An arginine projects from one strand of this target, in a site it shares with aromatic rings, small hydrophobic side chains and acidic residues. The target is an AraC family transcriptional regulator from Betaproteobacteria, possibly just one domain of it, and the binder is a nanobody, numbered sequentially along its chain. Nothing was measured in the lab: every structure and every effect on binding was computed.

Target: MSKLTFDEFRATALARGFDDVLERHWEPLTVLDTHVHPFSLQALVVSGELWLSVGGITRHLRAGDPFELDFEVPHAERYGPEGATYWVARRVSVAAQAGTPPAA

Starting nanobody: QVQLQESGGGLVQAGGSLRLSCAASRSNIDRYDMNWYRQPPGMQRELVATIFTTGSTVYADSVKGRFTISRDRARNTVYLQMNSLKPEDTGVYYCNAYLLGGSPDGDQEYWGQGTQVTVSS

Computed backbone of the complex, before any changes:
């Protein structure tokens, strides 16, 4: 089978109701402490590797591995010695759930 | 660090229009998802509109068809065109920039100070 292309990934994601689709690149050995996003996502690792930690469980993700995070789910990430690239589809929540308030 | 300054708020009659501006400095707006939030009196802040780095846009159901988010790269500015305004649109409008980066500090979020919009009946 031919490999999935970015355009095919994007078309499928948009048809499923995602708002935005892009390719993300991560530098070698990047470490991100626990954080959240103001969007939900579905992603596909296309090169390199990362370790994704959610709720005390860590998954080792490599090329071909999908992953997903719901809106505002706390997670941490660690990237391998060659970094990683993934394709990601994003959906923002437009309900009455606001982001972080401005600092006083 | 990007810095954001909103302008264009004011008092307007129901059915009227306003255009809000969010001028950015110290960084190029093309690097960010740009958002407008609003905080109605006595209520929590809510997302109104987003323009992603890709150019894709999203709107809250309550403003869809009446509000338009856009950006002007030459002026490093994001706009919110607000048409057919209703009293329910009254609130403080905040510009927000969300950096989707790969830095060791992760993604980062920046806020403006807000601009008041008041829609009289």
């Amino acid at each position: 089978m031919s490999k999935l292309t970015f355009d095919e990934f994007r078309a499928t994601a948009l048809a499923r109701g995602f708002d935005d689709v892009l390719e993300r690149h991560w530098e070698p050995l990047t470490v991100l402490d626990t954080h959240v996003h103001p969007f939900s996502l579905q992603a596909l690792v296309v090169s390199g590797e990362l370790w994704l930690s959610v709720g005390g469980i860590t998954r080792h993700l490599r090329a071909g591995d999908p992953f997903e995070l719901d809106f505002e789910v706390p997670h941490a990430e660690r990237y391998g010695p060659e970094g990683a690239t993934y394709w990601v589809a994003r959906r923002v929540s437009v309900a009455a759930q606001a982001g972080t308030p401005p600092a006083a | 660090q990007v810095q954001l300054q909103e302008s264009g708020g004011g008092l307007v009659q129901a059915g009227g229009s306003l255009r809000l501006s969010c001028a950015a400095s110290r960084s190029n707006i093309d690097r960010y998802d740009m958002n407008w939030y609003r905080q109605p009196p006595g209520m929590q802040r809510e997302l109104v509109a987003t323009i992603f780095t890709t150019g894709s846009t999203v709107y809250a159901d309550s403003v869809k068809g009446r509000f338009t988010i856009s950006r002007d790269r030459a002026r490093n500015t994001v706009y919110l065109q607000m048409n057919s305004l209703k009293p329910e649109d009254t609130g403080v409008y905040y510009c927000n920039a969300y950096l989707l980066g790969g830095s060791p500090d992760g993604d980062q979020e920046y806020w403006g100070q807000g601009t008041q919009v008041t829609v009289s009946s």

At the start, the nanobody's CDR1 made a salt bridge from D33 to target R90. In CDR2, F52 lay against target D19, D20, R90 and V92, while T54 and S56 hydrogen-bonded to target D20. CDR3 covered target R24, H37, P38 and F39, and framework residues met the target's C-terminal tail. Each variant was built on the running best and compared with it.

With S103N in CDR3, predicted affinity slipped. The serine had grazed target W26, T30 and L32, whereas the asparagine grazed only W26, and some framework contacts with the tail disappeared. The larger side chain may have fitted this part of the loop less well.

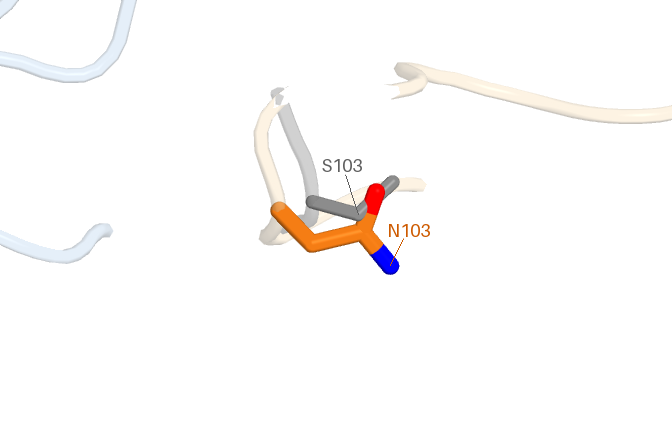
S103N, with no target residue near enough to draw; close-ups show old side chains in gray, new ones in orange and target residues in blue. In every panel, a dashed line is a polar contact in that particular model; the text follows the consensus of the predictions, so the two can differ.

For T53F+S56V+G106S, the computed result was a loss relative to the running best. F53 in CDR2 settled against target L22, but V56 had no hydroxyl to keep the hydrogen bond to target D20, and S106 in CDR3 made no lasting contact. The missing bond is a plausible cause, though the changes were not separated.

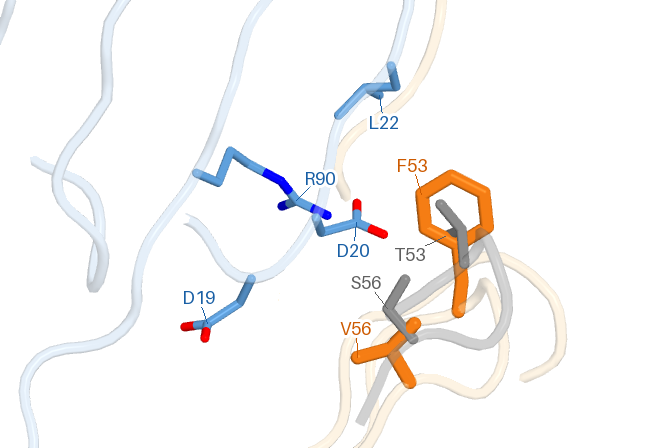
S56V and T53F with target D19, D20, L22 and R90.

The nanobody carrying G102P matched the running best in predicted binding. The proline rested on target H25 and W26, where glycine had only brushed R24 and W26. However, binder L100 left target F39 and some tail contacts went, so gains and losses may have cancelled.

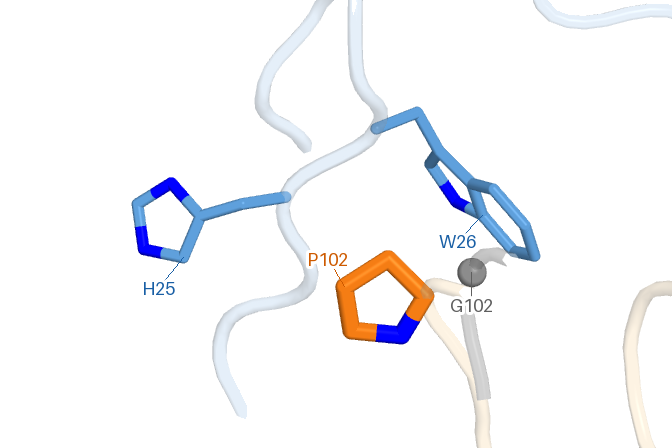
G102P with target H25 and W26.

With F52H, predicted affinity fell steeply, and the complex could no longer be modelled with confidence. The phenylalanine had spanned target D19, D20, R90 and V92. A smaller, more polar ring probably covered that patch poorly, but there were no reliable new contacts to examine.

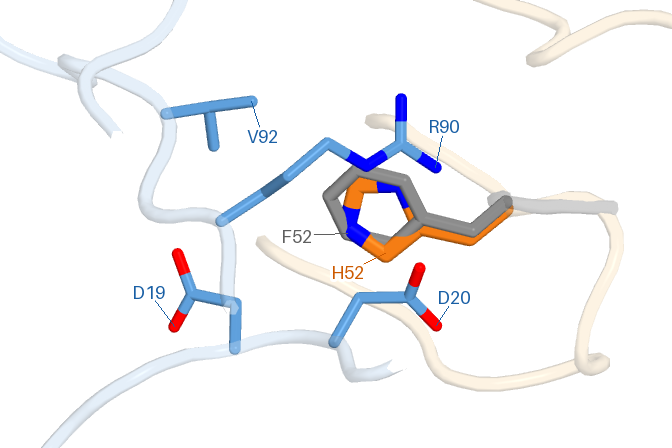
F52H laid onto the earlier pose, with target D19, D20, R90 and V92.

For T57I+L100Y+S103G, the prediction was a gain, and this became the running best. Y100 kept the leucine's contacts with target R24, F39 and R90, added H37 and took over from binder G101 in making a backbone hydrogen bond to R24. Binder Y98 also gained a hydrogen bond to target H37. An aromatic ring suits a surface of arginines and other rings, while I57 made no steady contact and G103 only grazed target L32. Still, this variant could not apportion the credit.

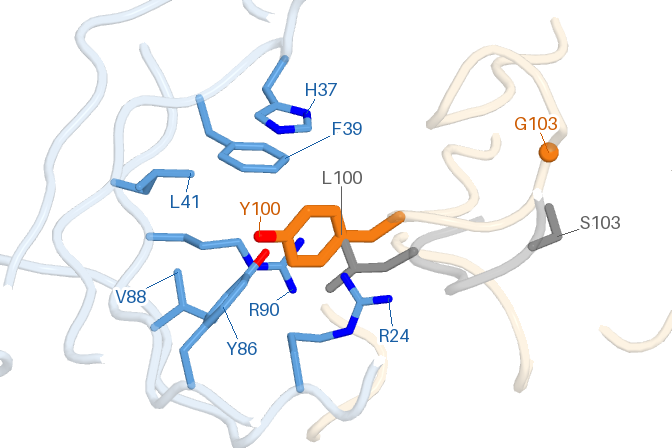
L100Y and S103G with target R24, H37, F39, Y86 and R90.

Carrying F52Y+T54S+Y98N, the nanobody underperformed the running best in modelled binding. Y52 added hydrogen bonds to target D19 and the V92 backbone, and S54 kept the bond to D20 but lost the threonine's packing. N98 in CDR3 held on to target P38 while giving up H37 and F39. The lost contacts may have outweighed the new ones.

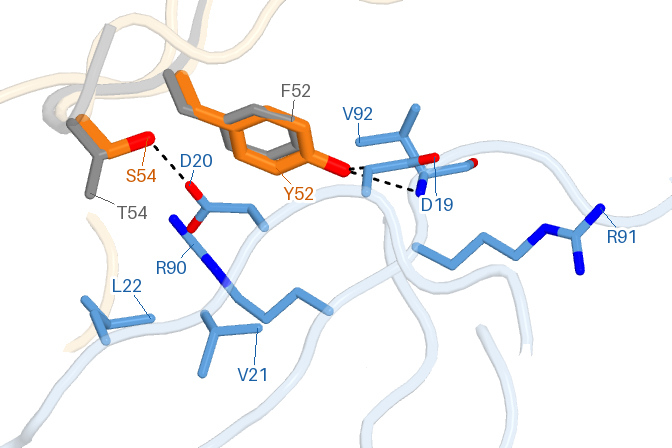
F52Y and T54S with target D19, D20, R90 and V92.

With G106P, predicted affinity climbed, and the change was carried forward. The proline itself barely reached target W26 and L32, where glycine had skimmed H35. Nearby, though, binder Y100 gained packing on target L22 and a side-chain hydrogen bond to R24, and binder G101 recovered its backbone bond to R24. Proline restricts the backbone, so it may have held CDR3 in a better shape.

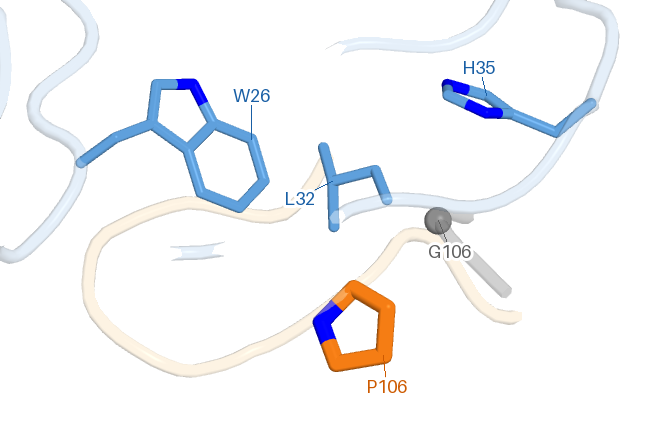
G106P with target W26, L32 and H35.

For Y98T, the computed result was a large loss. The tyrosine had hydrogen-bonded to target H37 and lain against P38 and F39, but threonine reached only P38. Like the asparagine before it, it was apparently too short to span this loop, and new framework contacts with the tail did not compensate.

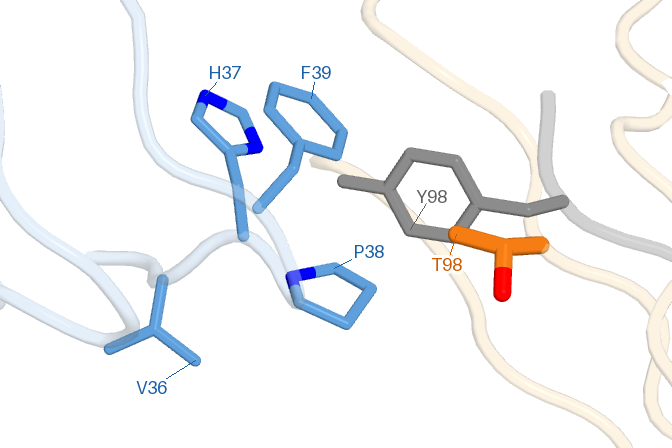
Y98T with target V36, H37, P38 and F39.

The T54M variant fell short of the running best in predicted binding. Methionine lacked the hydroxyl that had bonded to target D20 and scarcely touched that residue. Binder S56 lost its hold on D20 too, suggesting that the two hydroxyls worked as a pair.

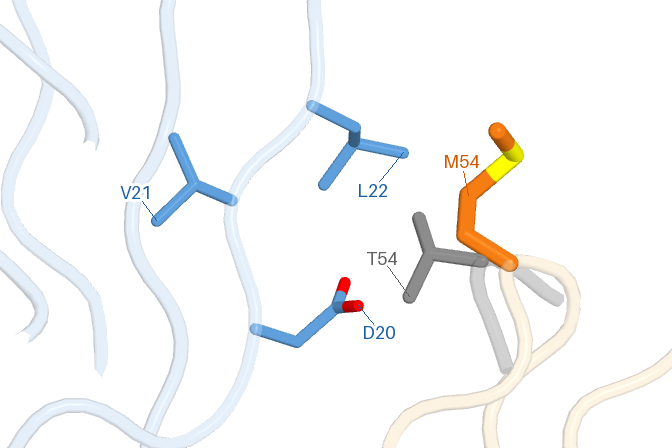
T54M with target D20, V21 and L22.

With T54A, predicted affinity also slipped. Again both binder positions, 54 and 56, lost their bonds to target D20. Since a small side chain did the same as a long one, the missing hydroxyl is a likelier explanation than crowding.

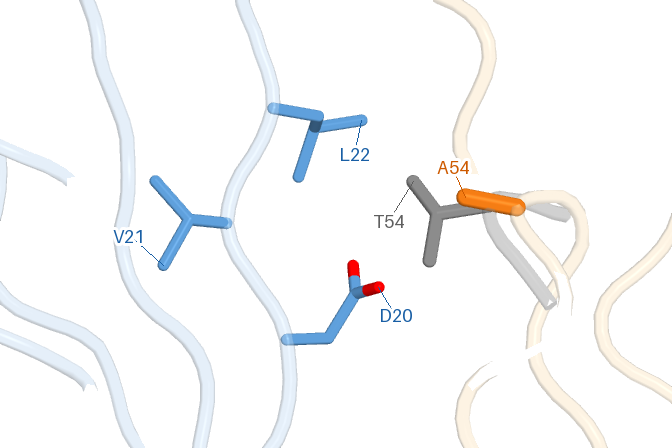
T54A with target D20, V21 and L22.

For S56D, modelled binding was weaker than that of the running best. The aspartate found a salt bridge to target R10, but it replaced a hydrogen bond to target D20 with a negative charge close to that carboxylate. The lost bond and the repulsion probably cost more than the bridge returned.

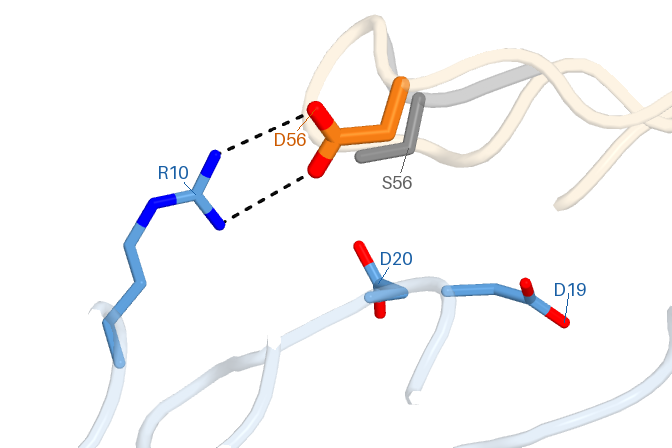
S56D with target R10, D19 and D20.

Carrying Y100E, the nanobody was predicted to bind far less well. Glutamate formed a salt bridge with target R24 and touched W26, but abandoned L22, H37, F39 and R90. The pose shifted, and binder Y98, G101 and G103 lost hydrogen bonds. Pairing with the arginine's charge seemed a poor substitute for covering the surface around it.

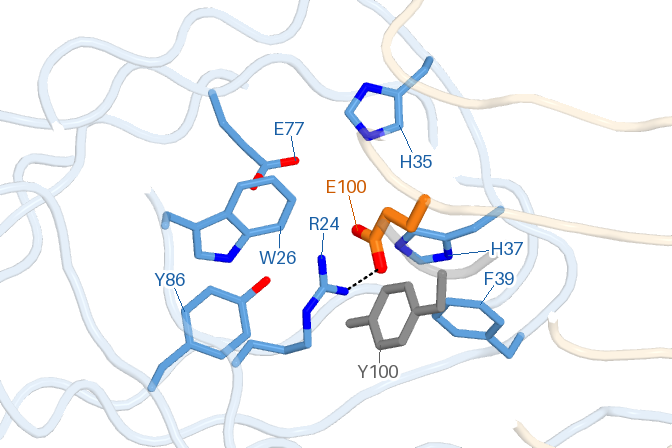
Y100E with target R24, W26, H37 and F39.

With T53Y+G102F+G103M, predicted affinity declined. Y53 lay against target L22, while F102 found no steady partner. In the running best, G103 had come to make backbone-to-backbone hydrogen bonds with target H25 and E27, and M103 lost these, merely grazing W26. Glycine may have allowed that close approach, although the other changes could also have contributed.

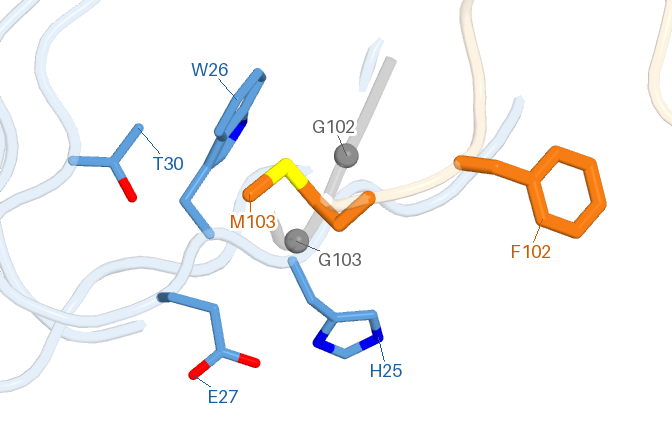
G103M and G102F with target H25, W26, E27 and T30.

For P104R in CDR3, the computed result was a gain, making it the new running best. Arginine packed against target E27, as proline had. Binder G103 added a backbone hydrogen bond to target T30, while binder D107 lost its salt bridge to target R24. No salt bridge to E27 appeared, so the contacts explain the gain only partly; a favorable nearby charge or a freer backbone may have helped.

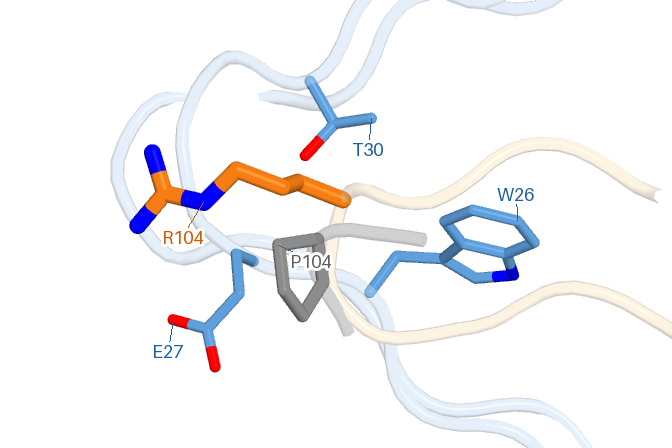
P104R with target W26, E27 and T30.

The nanobody carrying Y100F was about level with the running best in predicted binding, and the tyrosine stayed. Phenylalanine covered the same target residues plus V88, and bonded to R24 through its backbone. The ring therefore seemed to matter more than the hydroxyl.

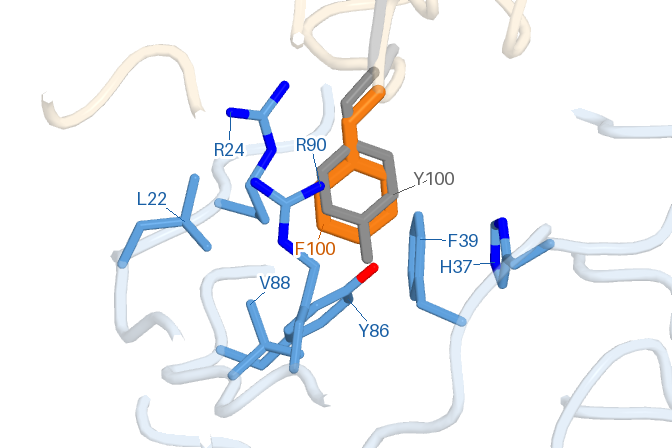
Y100F with target L22, R24, H37, F39, V88 and R90.

With Y100G, predicted affinity dropped sharply. All that remained of the tyrosine's contacts was a slight touch on target R24. The pose moved and binder Y98 lost its hydrogen bond to target H37, as might be expected if the ring had been seating CDR3.

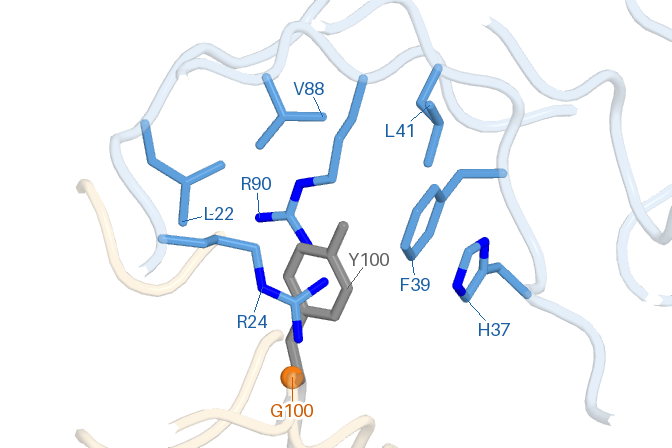
Y100G with target L22, R24, H37, F39 and R90.

For F52R+G103I+D107T, the prediction was a large loss, with no trustworthy pose. The changes removed the ring lying on target R90 and V92, the glycine paired with the target backbone, and the aspartate bonded to target H37. An arginine beside target R90 could be repelled, but no single change can be blamed.

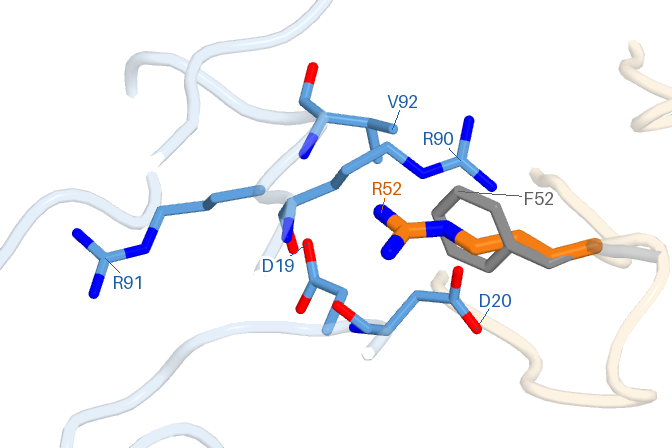
F52R laid onto the earlier pose, with target D19, D20, R90 and V92.

Carrying D33E+G102S+D107N, the nanobody fell far below the running best in modelled binding, and its placement was again uncertain. E33 kept the charge that had paired with target R90 but lengthened its reach, N107 removed a charge beside target H37, and S102 replaced a flexible glycine. Without a reliable structure, the cause remained open.

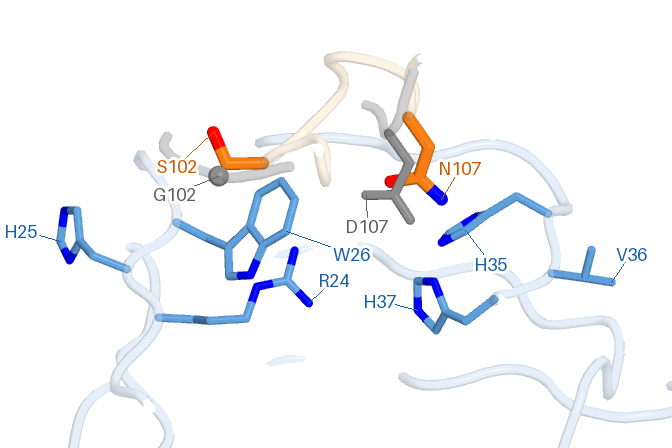
D107N and G102S laid onto the earlier pose, with target R24, H25, W26 and H37.

With Y100A+G101V+G103N, predicted affinity fell heavily. A100 and V101 made backbone hydrogen bonds to target R24, but the ring's packing was gone and N103 lost the glycine's bonds to target H25, E27 and T30. The pose shifted, and binder Y98 and D107 lost their bonds to target H37. This resembled the other variants that removed the ring at 100, though the neighboring changes may have added to it.

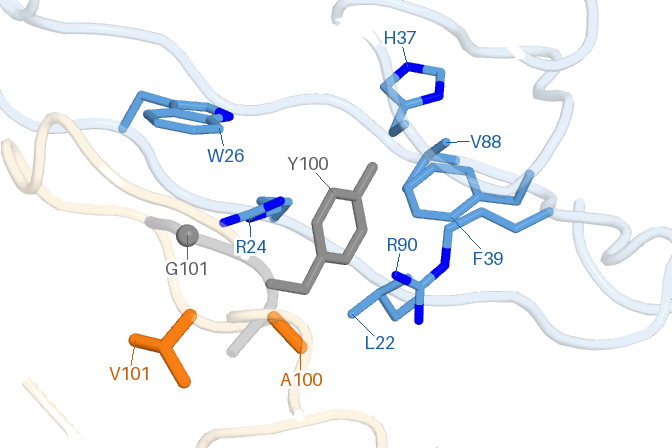
Y100A and G101V with target L22, R24, H37, F39 and R90.

The best design overall carried T57I+L100Y+S103G+P104R+G106P. It was predicted to bind far better than the start, with a confidently modelled interface.

Final nanobody: QVQLQESGGGLVQAGGSLRLSCAASRSNIDRYDMNWYRQPPGMQRELVATIFTTGSIVYADSVKGRFTISRDRARNTVYLQMNSLKPEDTGVYYCNAYLYGGGRDPDQEYWGQGTQVTVSS

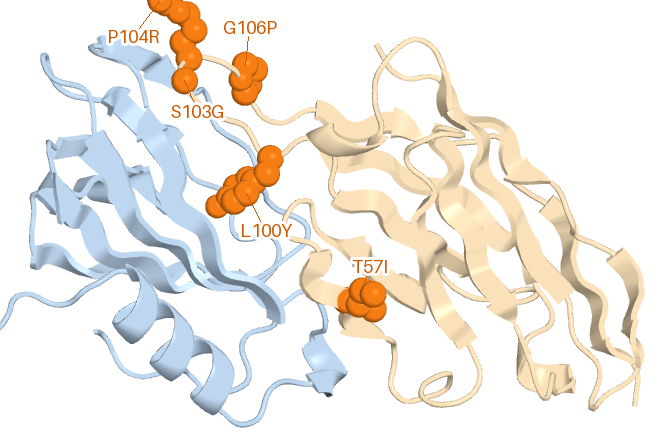
The final complex, with the target in pale blue, the nanobody in pale orange and the side chains that differ from the start as orange spheres.

For this target, the predictions favor an interface carried by aromatic residues. Binder position 100 did best with tyrosine or phenylalanine across target L22, R24, H37, F39 and R90. Position 98 favored tyrosine against target H37, P38 and F39, and position 52 favored phenylalanine over target D19, D20, R90 and V92. Beside these, target D20 was best served by small hydroxyl side chains, the binder's T54 and S56.

In CDR3, the predictions also favor proline at 106, arginine at 104 next to target E27, and probably glycine at 103, whose backbone bonded to target H25, E27 and T30. Binder D33 and D107, facing target R90 and H37, look worth keeping, although neither was changed alone. The things to avoid are small or acidic residues at 100, short side chains at 98, histidine at 52, added bulk at 103, and either losing a hydroxyl or adding a negative charge beside target D20.